The target was the isopropylmalate isomerase large subunit from Lentisphaera, possibly just one domain of it: MTINFNGKAMSFDSALSIAELLAYVEVDSQRMGIALCLNLEVLPKETWDNTLLSDQDRIDLVVAAPGG

The starting binder was an antibody Fv: VH: QVQLQQSGPEVVKPGASVKMSCKASGYDFTMHPMHWVRQKPGQGLDWIGYILPLIGRTDYDEKFKGKATLTSDTSTSTAYMELSSLRSEDTAVYYCARQGGRFDYGYSFDYWGQGTLVTVSS VL: DIVMTQSPDSLAVSLGERVTMNCKSSQSLLYSFLQKNALAWYQQKPGQSPKLLIYWESTRASGVPDRFSGSGSGTDFTLTISSVQAEDVAVYYCQQSSGPPTFGGGTKLEIK

Computed backbone of the complex, before any changes:
């Protein structure tokens, strides 16, 4: 499976959830200041554990600097 | 050509509020957090907070909670900061600054507005 | 809060000299996924807004001359200007973004 993550190709041997992708890139999925688009649509945070990535999915992740 | 154009200088009395703007152009406004930074005369830089326009998320440094309010209007690609209950020690230049990339610039601020001078005098 | 301590507060050098200025963080700035420190350097010339010079400790921002370089070991970081030009008169700030962004107090560079 190959996805486009923030404009870069990433390959995995098996399907991942959105939450698992975030763990792989060491982004805390529960932190504040994080937003994600799956195929150009904002994906609500509560769905990340149960949304599986498909081949050629486009993921745009935005993480603000940690807030106070 | 990324540009951040800030509103003009403000002179106000103690106790007043001011709302300043930062108009962005040349990039996707929703995909970059906008940060605000204060610089008092002759002093260094203090981070105030950010807004992430894509989802309307804000966060603030503790000392600015209740003082600063960050908003944005995605239809005009404009970020706003309102400062309330101004005192003489709030006299400073206030910058907006774009966060570079999505997070792949180390959360650094790659483009800055020209600054808005706020002068609080009695 | 992560405290950023810069030294010296100011320095004056002759044109063409090599300049080193330091920044120390109170804790690690490492982003382990990329194996990079979340440390940036900014240049602020008199009367101007800050300009990004270096991010991820050692990566030059677009359009920044080769004479500027960043380095670090642990929590100690260094900005180096290999041959100072007249246009480099500015205050230089380091910034961390591993936690809520904080800046060092600045190092003022002058030409003697």
């Amino acid at each position: 499976m190959t996805i486009n993550f923030n404009g870069k190709a990433m390959s995995f041997d098996s399907a991942l959830s959105i939450a698992e992708l975030l763990a792989y890139v060491e982004v805390d999925s529960q932190r504040m200041g994080i937003a994600l688009c799956l195929n150009l649509e904002v994906l609500p945070k509560e769905t990340w554990d149960n949304t599986l990535l498909s081949d050629q999915d486009r993921i745009d992740l935005v993480v603000a600097a940690p807030g106070g | 050509q990324v540009q951040l154009q800030q509103s003009g200088p403000e002179v106000v009395k103690p106790g007043a509020s001011v709302k300043m703007s930062c108009k962005a152009s040349g990039y996707d406004f929703t995909m970059h957090p906008m940060h605000w930074v204060r610089q008092k005369p002759g002093q260094g830089l203090d981070w105030i907070g950010y807004i992430l326009p894509l989802i309307g998320r804000t966060d603030y440094d503790e000392k600015f909670k209740g003082k600063a309010t960050l908003t944005s209007d995605t239809s005009t690609s404009t970020a706003y900061m309102e400062l309330s209950s101004l005192r003489s020690e709030d006299t400073a230049v206030y910058y907006c600054a774009r966060q570079g990339g999505r997070f792949d610039y180390g959360y650094s601020f790659d483009y800055w507005g020209q600054g808005t001078l706020v002068t609080v005098s009695s | 809060d992560i405290v950023m301590t810069q030294s010296p507060d100011s320095l004056a050098v002759s044109l063409g000299e090599r300049v080193t200025m330091n920044c120390k963080s109170s804790q690690s700035l490492l982003y382990s996924f990329l194996q990079k420190n979340a440390l940036a350097w900014y240049q602020q010339k008199p009367g101007q807004s800050p300009k990004l010079l270096i991010y991820w400790e050692s990566t030059r921002a677009s359009g920044v001359p080769d004479r500027f370089s960043g380095s670090g070991s642990g929590t100690d970081f260094t900005l180096t200007i290999s041959s100072v030009q007249a246009e480099d008169v500015a205050v230089y700030y380091c910034q961390q973004s591993s936690g809520p962004p904080t800046f060092g107090g600045g190092t003022k560079l002058e030409i003697k």

The site centred on the target's last strand, Asp60 to Val63, and its tail of small residues, Ala64 to Gly68. Gly33, Ala35 and Val42 formed a neighbouring patch. Below, binder residues carry HC or LC for the heavy or light chain, numbered sequentially along each, and unprefixed residues are the target's. All structures and outcomes were computed, with nothing measured in a lab.

The first trial changed HC leucine 52 to isoleucine, in CDR-H2, where the leucine lay against Ala35 and Val62. Predicted affinity rose, and this design became the incumbent, the base for further mutations. Isoleucine met Gly33 and Ala64 instead, while HC Leu54 reached Cys37. Branching closer to the backbone may have suited these small target residues.

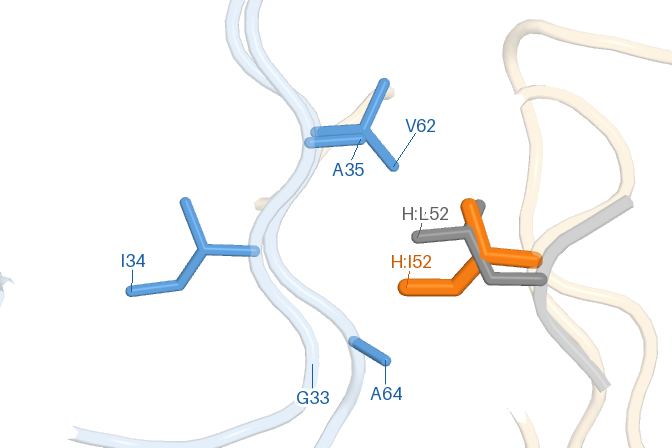
HC leucine 52 to isoleucine near Gly33, Ala35, Val62 and Ala64, with the old side chain gray, the new one orange and target residues blue. Each close-up shows one of several predicted models, with close polar atoms joined by dashes; only those that persist from model to model count as bonds in the text.

Next came HC aspartate 104 to tyrosine, at a CDR-H3 position with no consistent target contact. Computed binding went down sharply. The ring reached Asp60's neighbour in the site, Asn6, but HC Arg102 lost its backbone hydrogen bond with Val63 and HC Phe103 left Leu61, suggesting that the added bulk displaced the loop.

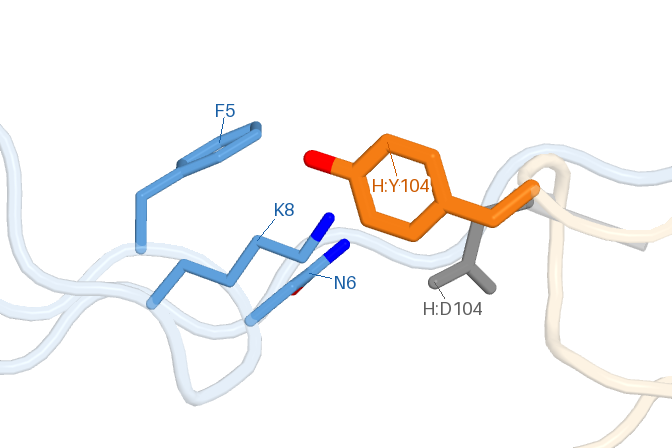
HC aspartate 104 to tyrosine, with Phe5, Asn6 and Lys8.

In CDR-L3, LC proline 100 to glutamate replaced a ring resting on Gly67 and Gly68. The modelled interface deteriorated. Glutamate formed hydrogen bonds with the backbone of Pro66 and Gly68, which apparently did not repay the lost packing.

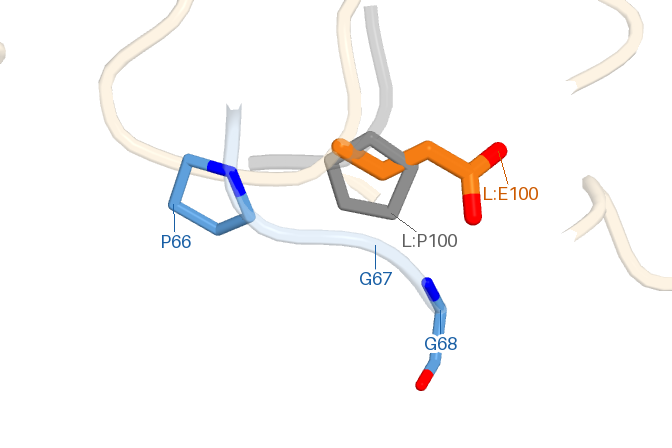
LC proline 100 to glutamate, beside Pro66, Gly67 and Gly68.

LC proline 100 to glutamine put an uncharged side chain by the same two glycines. This was a poorer predicted binder. Only a backbone hydrogen bond with Pro66 appeared, and the result suggested that charge alone had not been glutamate's problem.

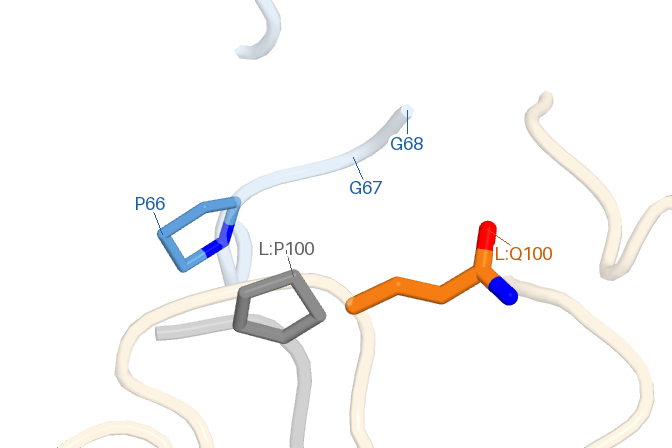
LC proline 100 to glutamine, with Pro66 through Gly68.

LC proline 100 to isoleucine offered those glycines a hydrophobic partner. Predicted affinity fell. Isoleucine only grazed Pro66 and Gly67, and HC Asp59 came away from Gly67. Across all three replacements, the likely loss was proline's compact, rigid fit against glycine backbone.

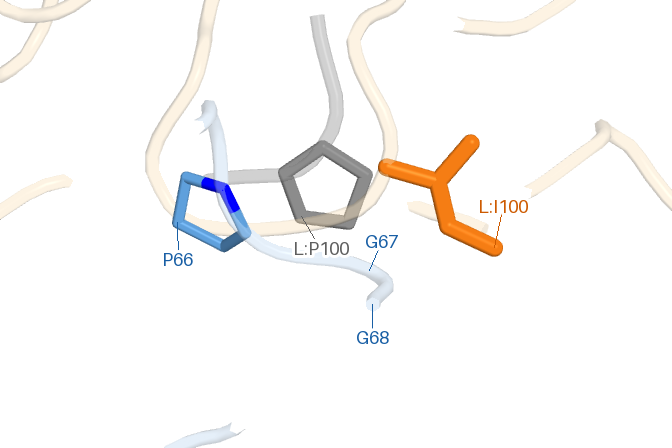
LC proline 100 to isoleucine, alongside Pro66, Gly67 and Gly68.

HC tyrosine 107 to lysine exchanged a CDR-H3 ring that lay along Val63, Ala64 and Ala65. The mutation was predicted to be strongly deleterious. The complex could not be modelled reliably, so new contacts were unknown, but a flexible, charged chain was plausibly a poor cover for this nonpolar stretch.

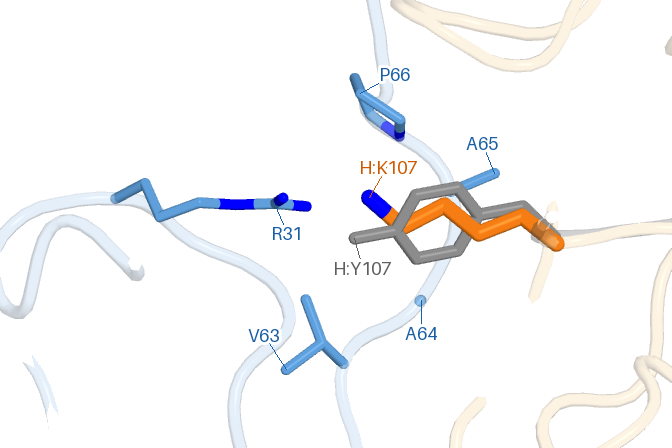
HC tyrosine 107 to lysine, with the variant laid onto the earlier design's pose near Arg31 and Val63 through Pro66.

HC tyrosine 50 to glutamine altered a CDR-H2 residue that sat against Ala64. Computed binding dropped steeply. No trustworthy pose emerged, leaving the loss of aromatic packing as only a tentative explanation.

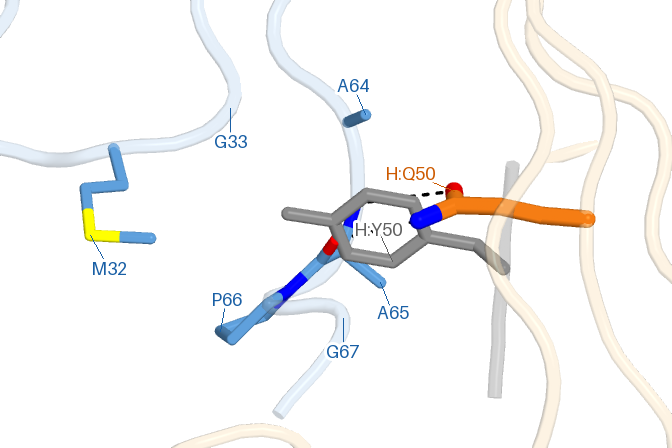
HC tyrosine 50 to glutamine, with Gly33, Ala64 and their neighbours.

HC arginine 57 to glutamate reversed the charge of a CDR-H2 residue touching Met32. The modelled interface improved, and the mutation joined the incumbent. Glutamate kept that contact and added a hydrogen bond to the Gly33 backbone. A carboxylate can accept a bond from a backbone NH, as arginine's side chain cannot, which may explain the gain.

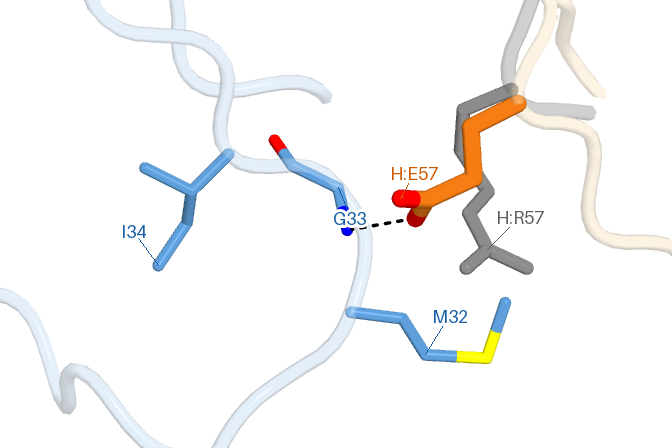
HC arginine 57 to glutamate, beside Met32, Gly33 and Ile34.

LC serine 97 to glycine removed a CDR-L3 side chain that merely brushed Ala65 and Pro66. It was predicted to be neutral and was not kept. Glycine still skimmed Pro66, so there had probably been little to lose.

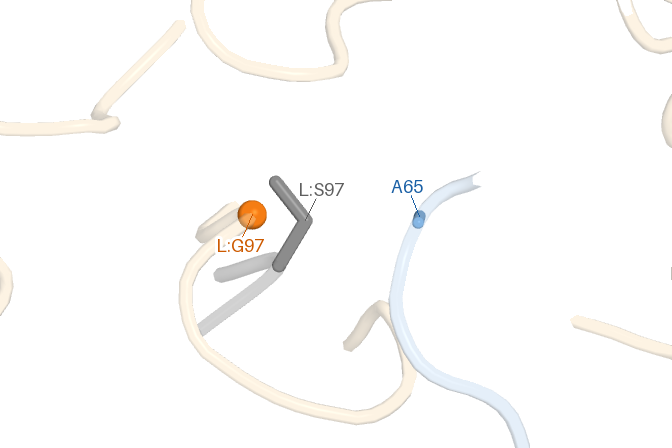
LC serine 97 to glycine, near Ala65.

HC glutamine 99 to tryptophan enlarged a CDR-H3 residue that contacted Ala64 and hydrogen-bonded to the backbone of Val63 and Ala65. Predicted affinity fell. Tryptophan bonded to Val63 and Ala64 instead. New polar contacts formed elsewhere, but HC Trp47 and HC Asp59 left Gly67, and HC Arg102 lost its salt bridge with Asp60. The large ring probably shifted the target in its seat.

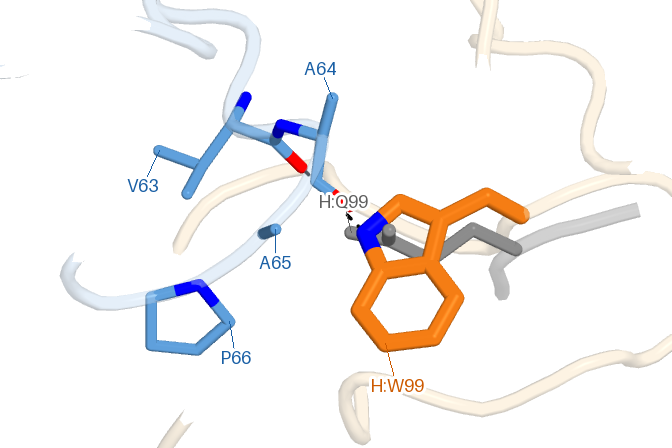
HC glutamine 99 to tryptophan, with Val63 through Pro66.

HC glutamate 57 to tryptophan revisited the residue that touched Met32 and bonded to Gly33. Computed binding went down. The Met32 contact survived but the hydrogen bond did not, supporting the idea that an acceptor mattered more here than bulk.

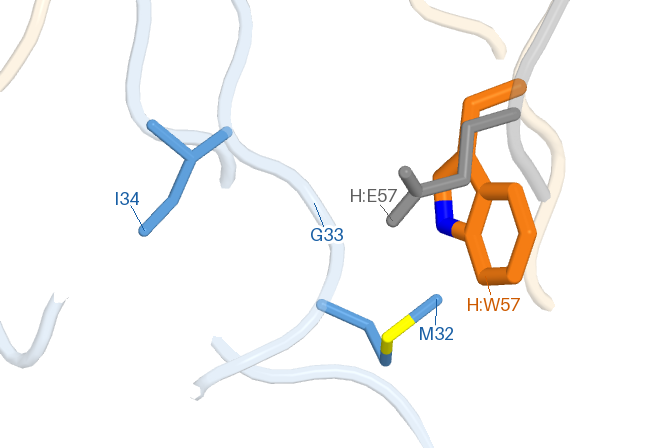
HC glutamate 57 to tryptophan, alongside Met32, Gly33 and Ile34.

HC arginine 102 to lysine changed a CDR-H3 residue that touched Asn6 and Val62, formed a salt bridge with Asp60 and paired its backbone with Val63. Predicted affinity held about level, and the incumbent stayed. Lysine preserved everything except the Val62 contact, so either positive side chain seemed able to fill this role.

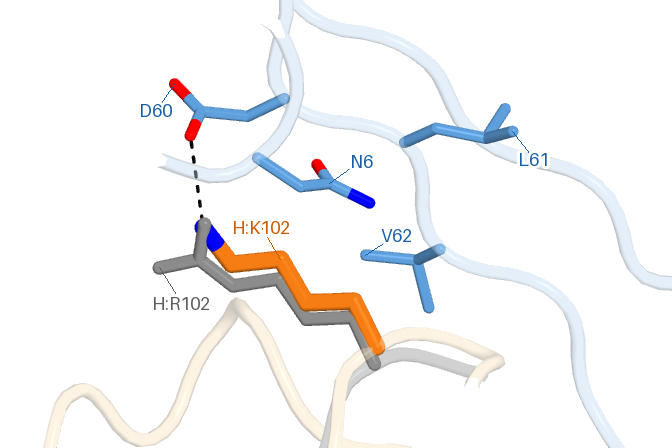
HC arginine 102 to lysine, with Asn6, Asp60 and Val62.

HC tyrosine 50 to proline replaced a ring that by now lay on both Gly33 and Ala64 and hydrogen-bonded to the Gly33 backbone. The variant was a poorer predicted binder. Proline reached only Ala64, probably being too short to bridge the two target segments.

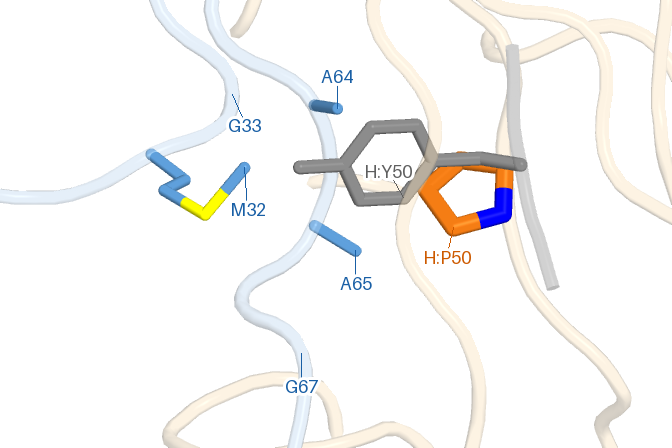
HC tyrosine 50 to proline, near Met32, Gly33 and Ala64.

HC phenylalanine 103 to serine took a CDR-H3 ring out of a hydrophobic cluster of Phe5, Val27, Leu61 and Val63. Computed binding was essentially unchanged, and the incumbent kept phenylalanine. Serine made only glancing contact with Asn6. The contacts did not explain why so much packing was dispensable.

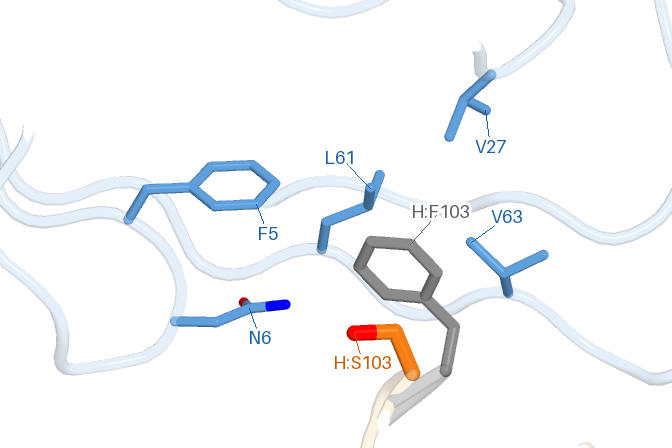
HC phenylalanine 103 to serine, with Phe5, Val27, Leu61 and Val63.

HC leucine 54 to tyrosine placed an aromatic ring where CDR-H2 met Cys37 and Val42. The modelled interface deteriorated. Tyrosine touched the same pair, so the contacts gave no clear reason, though its size or hydroxyl may have fitted less comfortably.

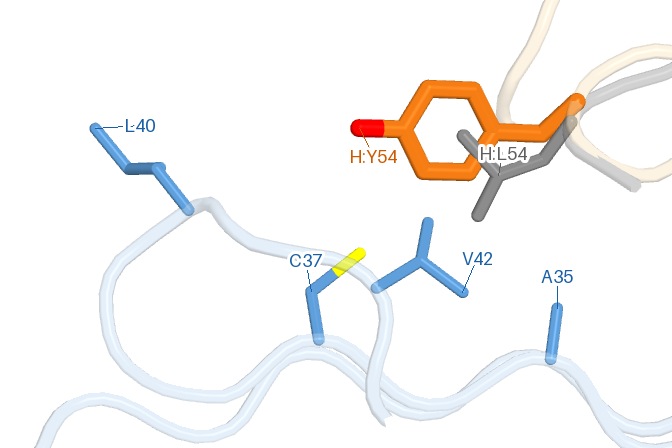
HC leucine 54 to tyrosine, beside Ala35, Cys37, Leu40 and Val42.

HC arginine 102 to leucine put a nonpolar residue in place of the one engaging Asn6, Asp60, Val62 and Val63. The mutation was predicted to be beneficial and entered the incumbent. Leucine gave up the old interactions and settled against Val63. Meanwhile HC Phe103 traded Val63 for Val25, HC Asp104 formed a salt bridge with Lys8, and LC Tyr31 reached Glu26. The gain may have come from this rearrangement as much as from leucine's own contact.

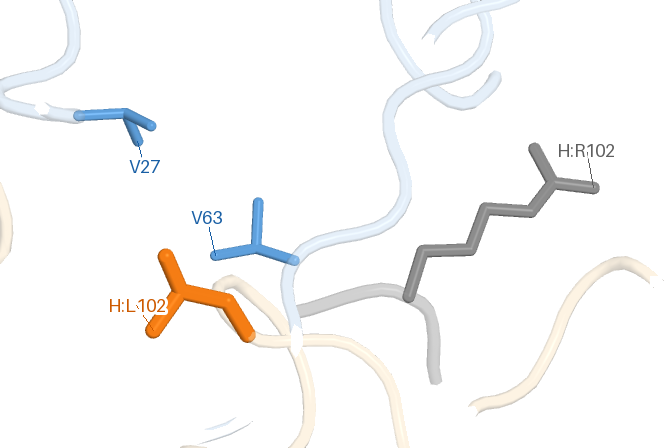
HC arginine 102 to leucine, with the old binder laid onto the new pose near Val27 and Val63.

HC tyrosine 50 to aspartate swapped the ring spanning Gly33 and Ala64 for a short acid. Predicted affinity fell a long way. Aspartate scarcely reached Ala64, and both HC Trp47 and HC Asp59 lost Gly67. As with glutamine and proline, a smaller residue apparently could not do the ring's job.

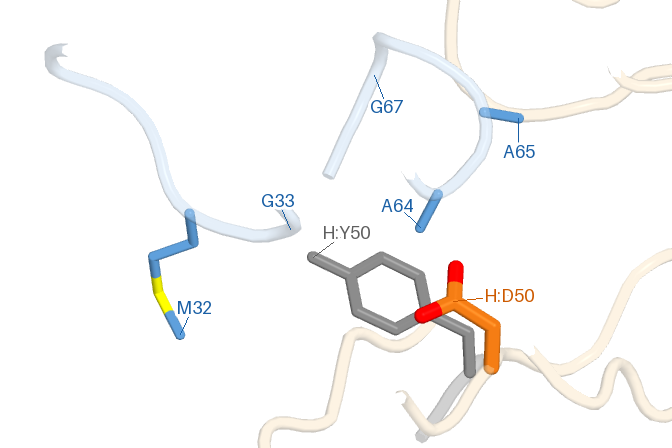
HC tyrosine 50 to aspartate, with Gly33, Ala64 and Gly67.

The best design combined three HC mutations: leucine 52 to isoleucine, arginine 57 to glutamate and arginine 102 to leucine. It had a confidently modelled interface and was a far better predicted binder than the start: VH: QVQLQQSGPEVVKPGASVKMSCKASGYDFTMHPMHWVRQKPGQGLDWIGYIIPLIGETDYDEKFKGKATLTSDTSTSTAYMELSSLRSEDTAVYYCARQGGLFDYGYSFDYWGQGTLVTVSS VL: DIVMTQSPDSLAVSLGERVTMNCKSSQSLLYSFLQKNALAWYQQKPGQSPKLLIYWESTRASGVPDRFSGSGSGTDFTLTISSVQAEDVAVYYCQQSSGPPTFGGGTKLEIK

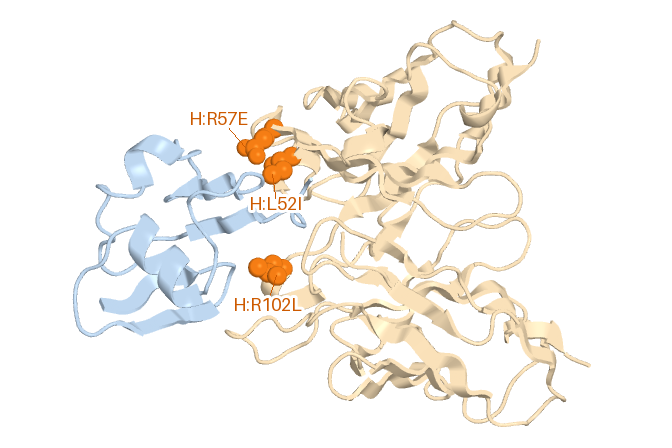
The final complex, with the target pale blue, the binder pale orange and the changed side chains as orange spheres.

For this target, the predictions favored close packing on small residues and hydrogen bonds to exposed backbone. The interface appeared to rest on tyrosines at HC 50 and HC 107, glutamine at HC 99 bonding to Val63 and Ala65, and proline at LC 100 against the terminal glycines. Around Gly33, the preferred residues were a beta-branched isoleucine at HC 52 and a hydrogen-bond acceptor, glutamate, at HC 57. At HC 102, leucine against Val63 was favored over a positive side chain paired with Asp60, while HC 103 and LC 97 tolerated the smaller residues tried.

The predictions argued against replacing either tyrosine with the nonaromatic residues tested, giving up the LC 100 proline, or introducing large aromatics at HC 54, 57, 99 or 104.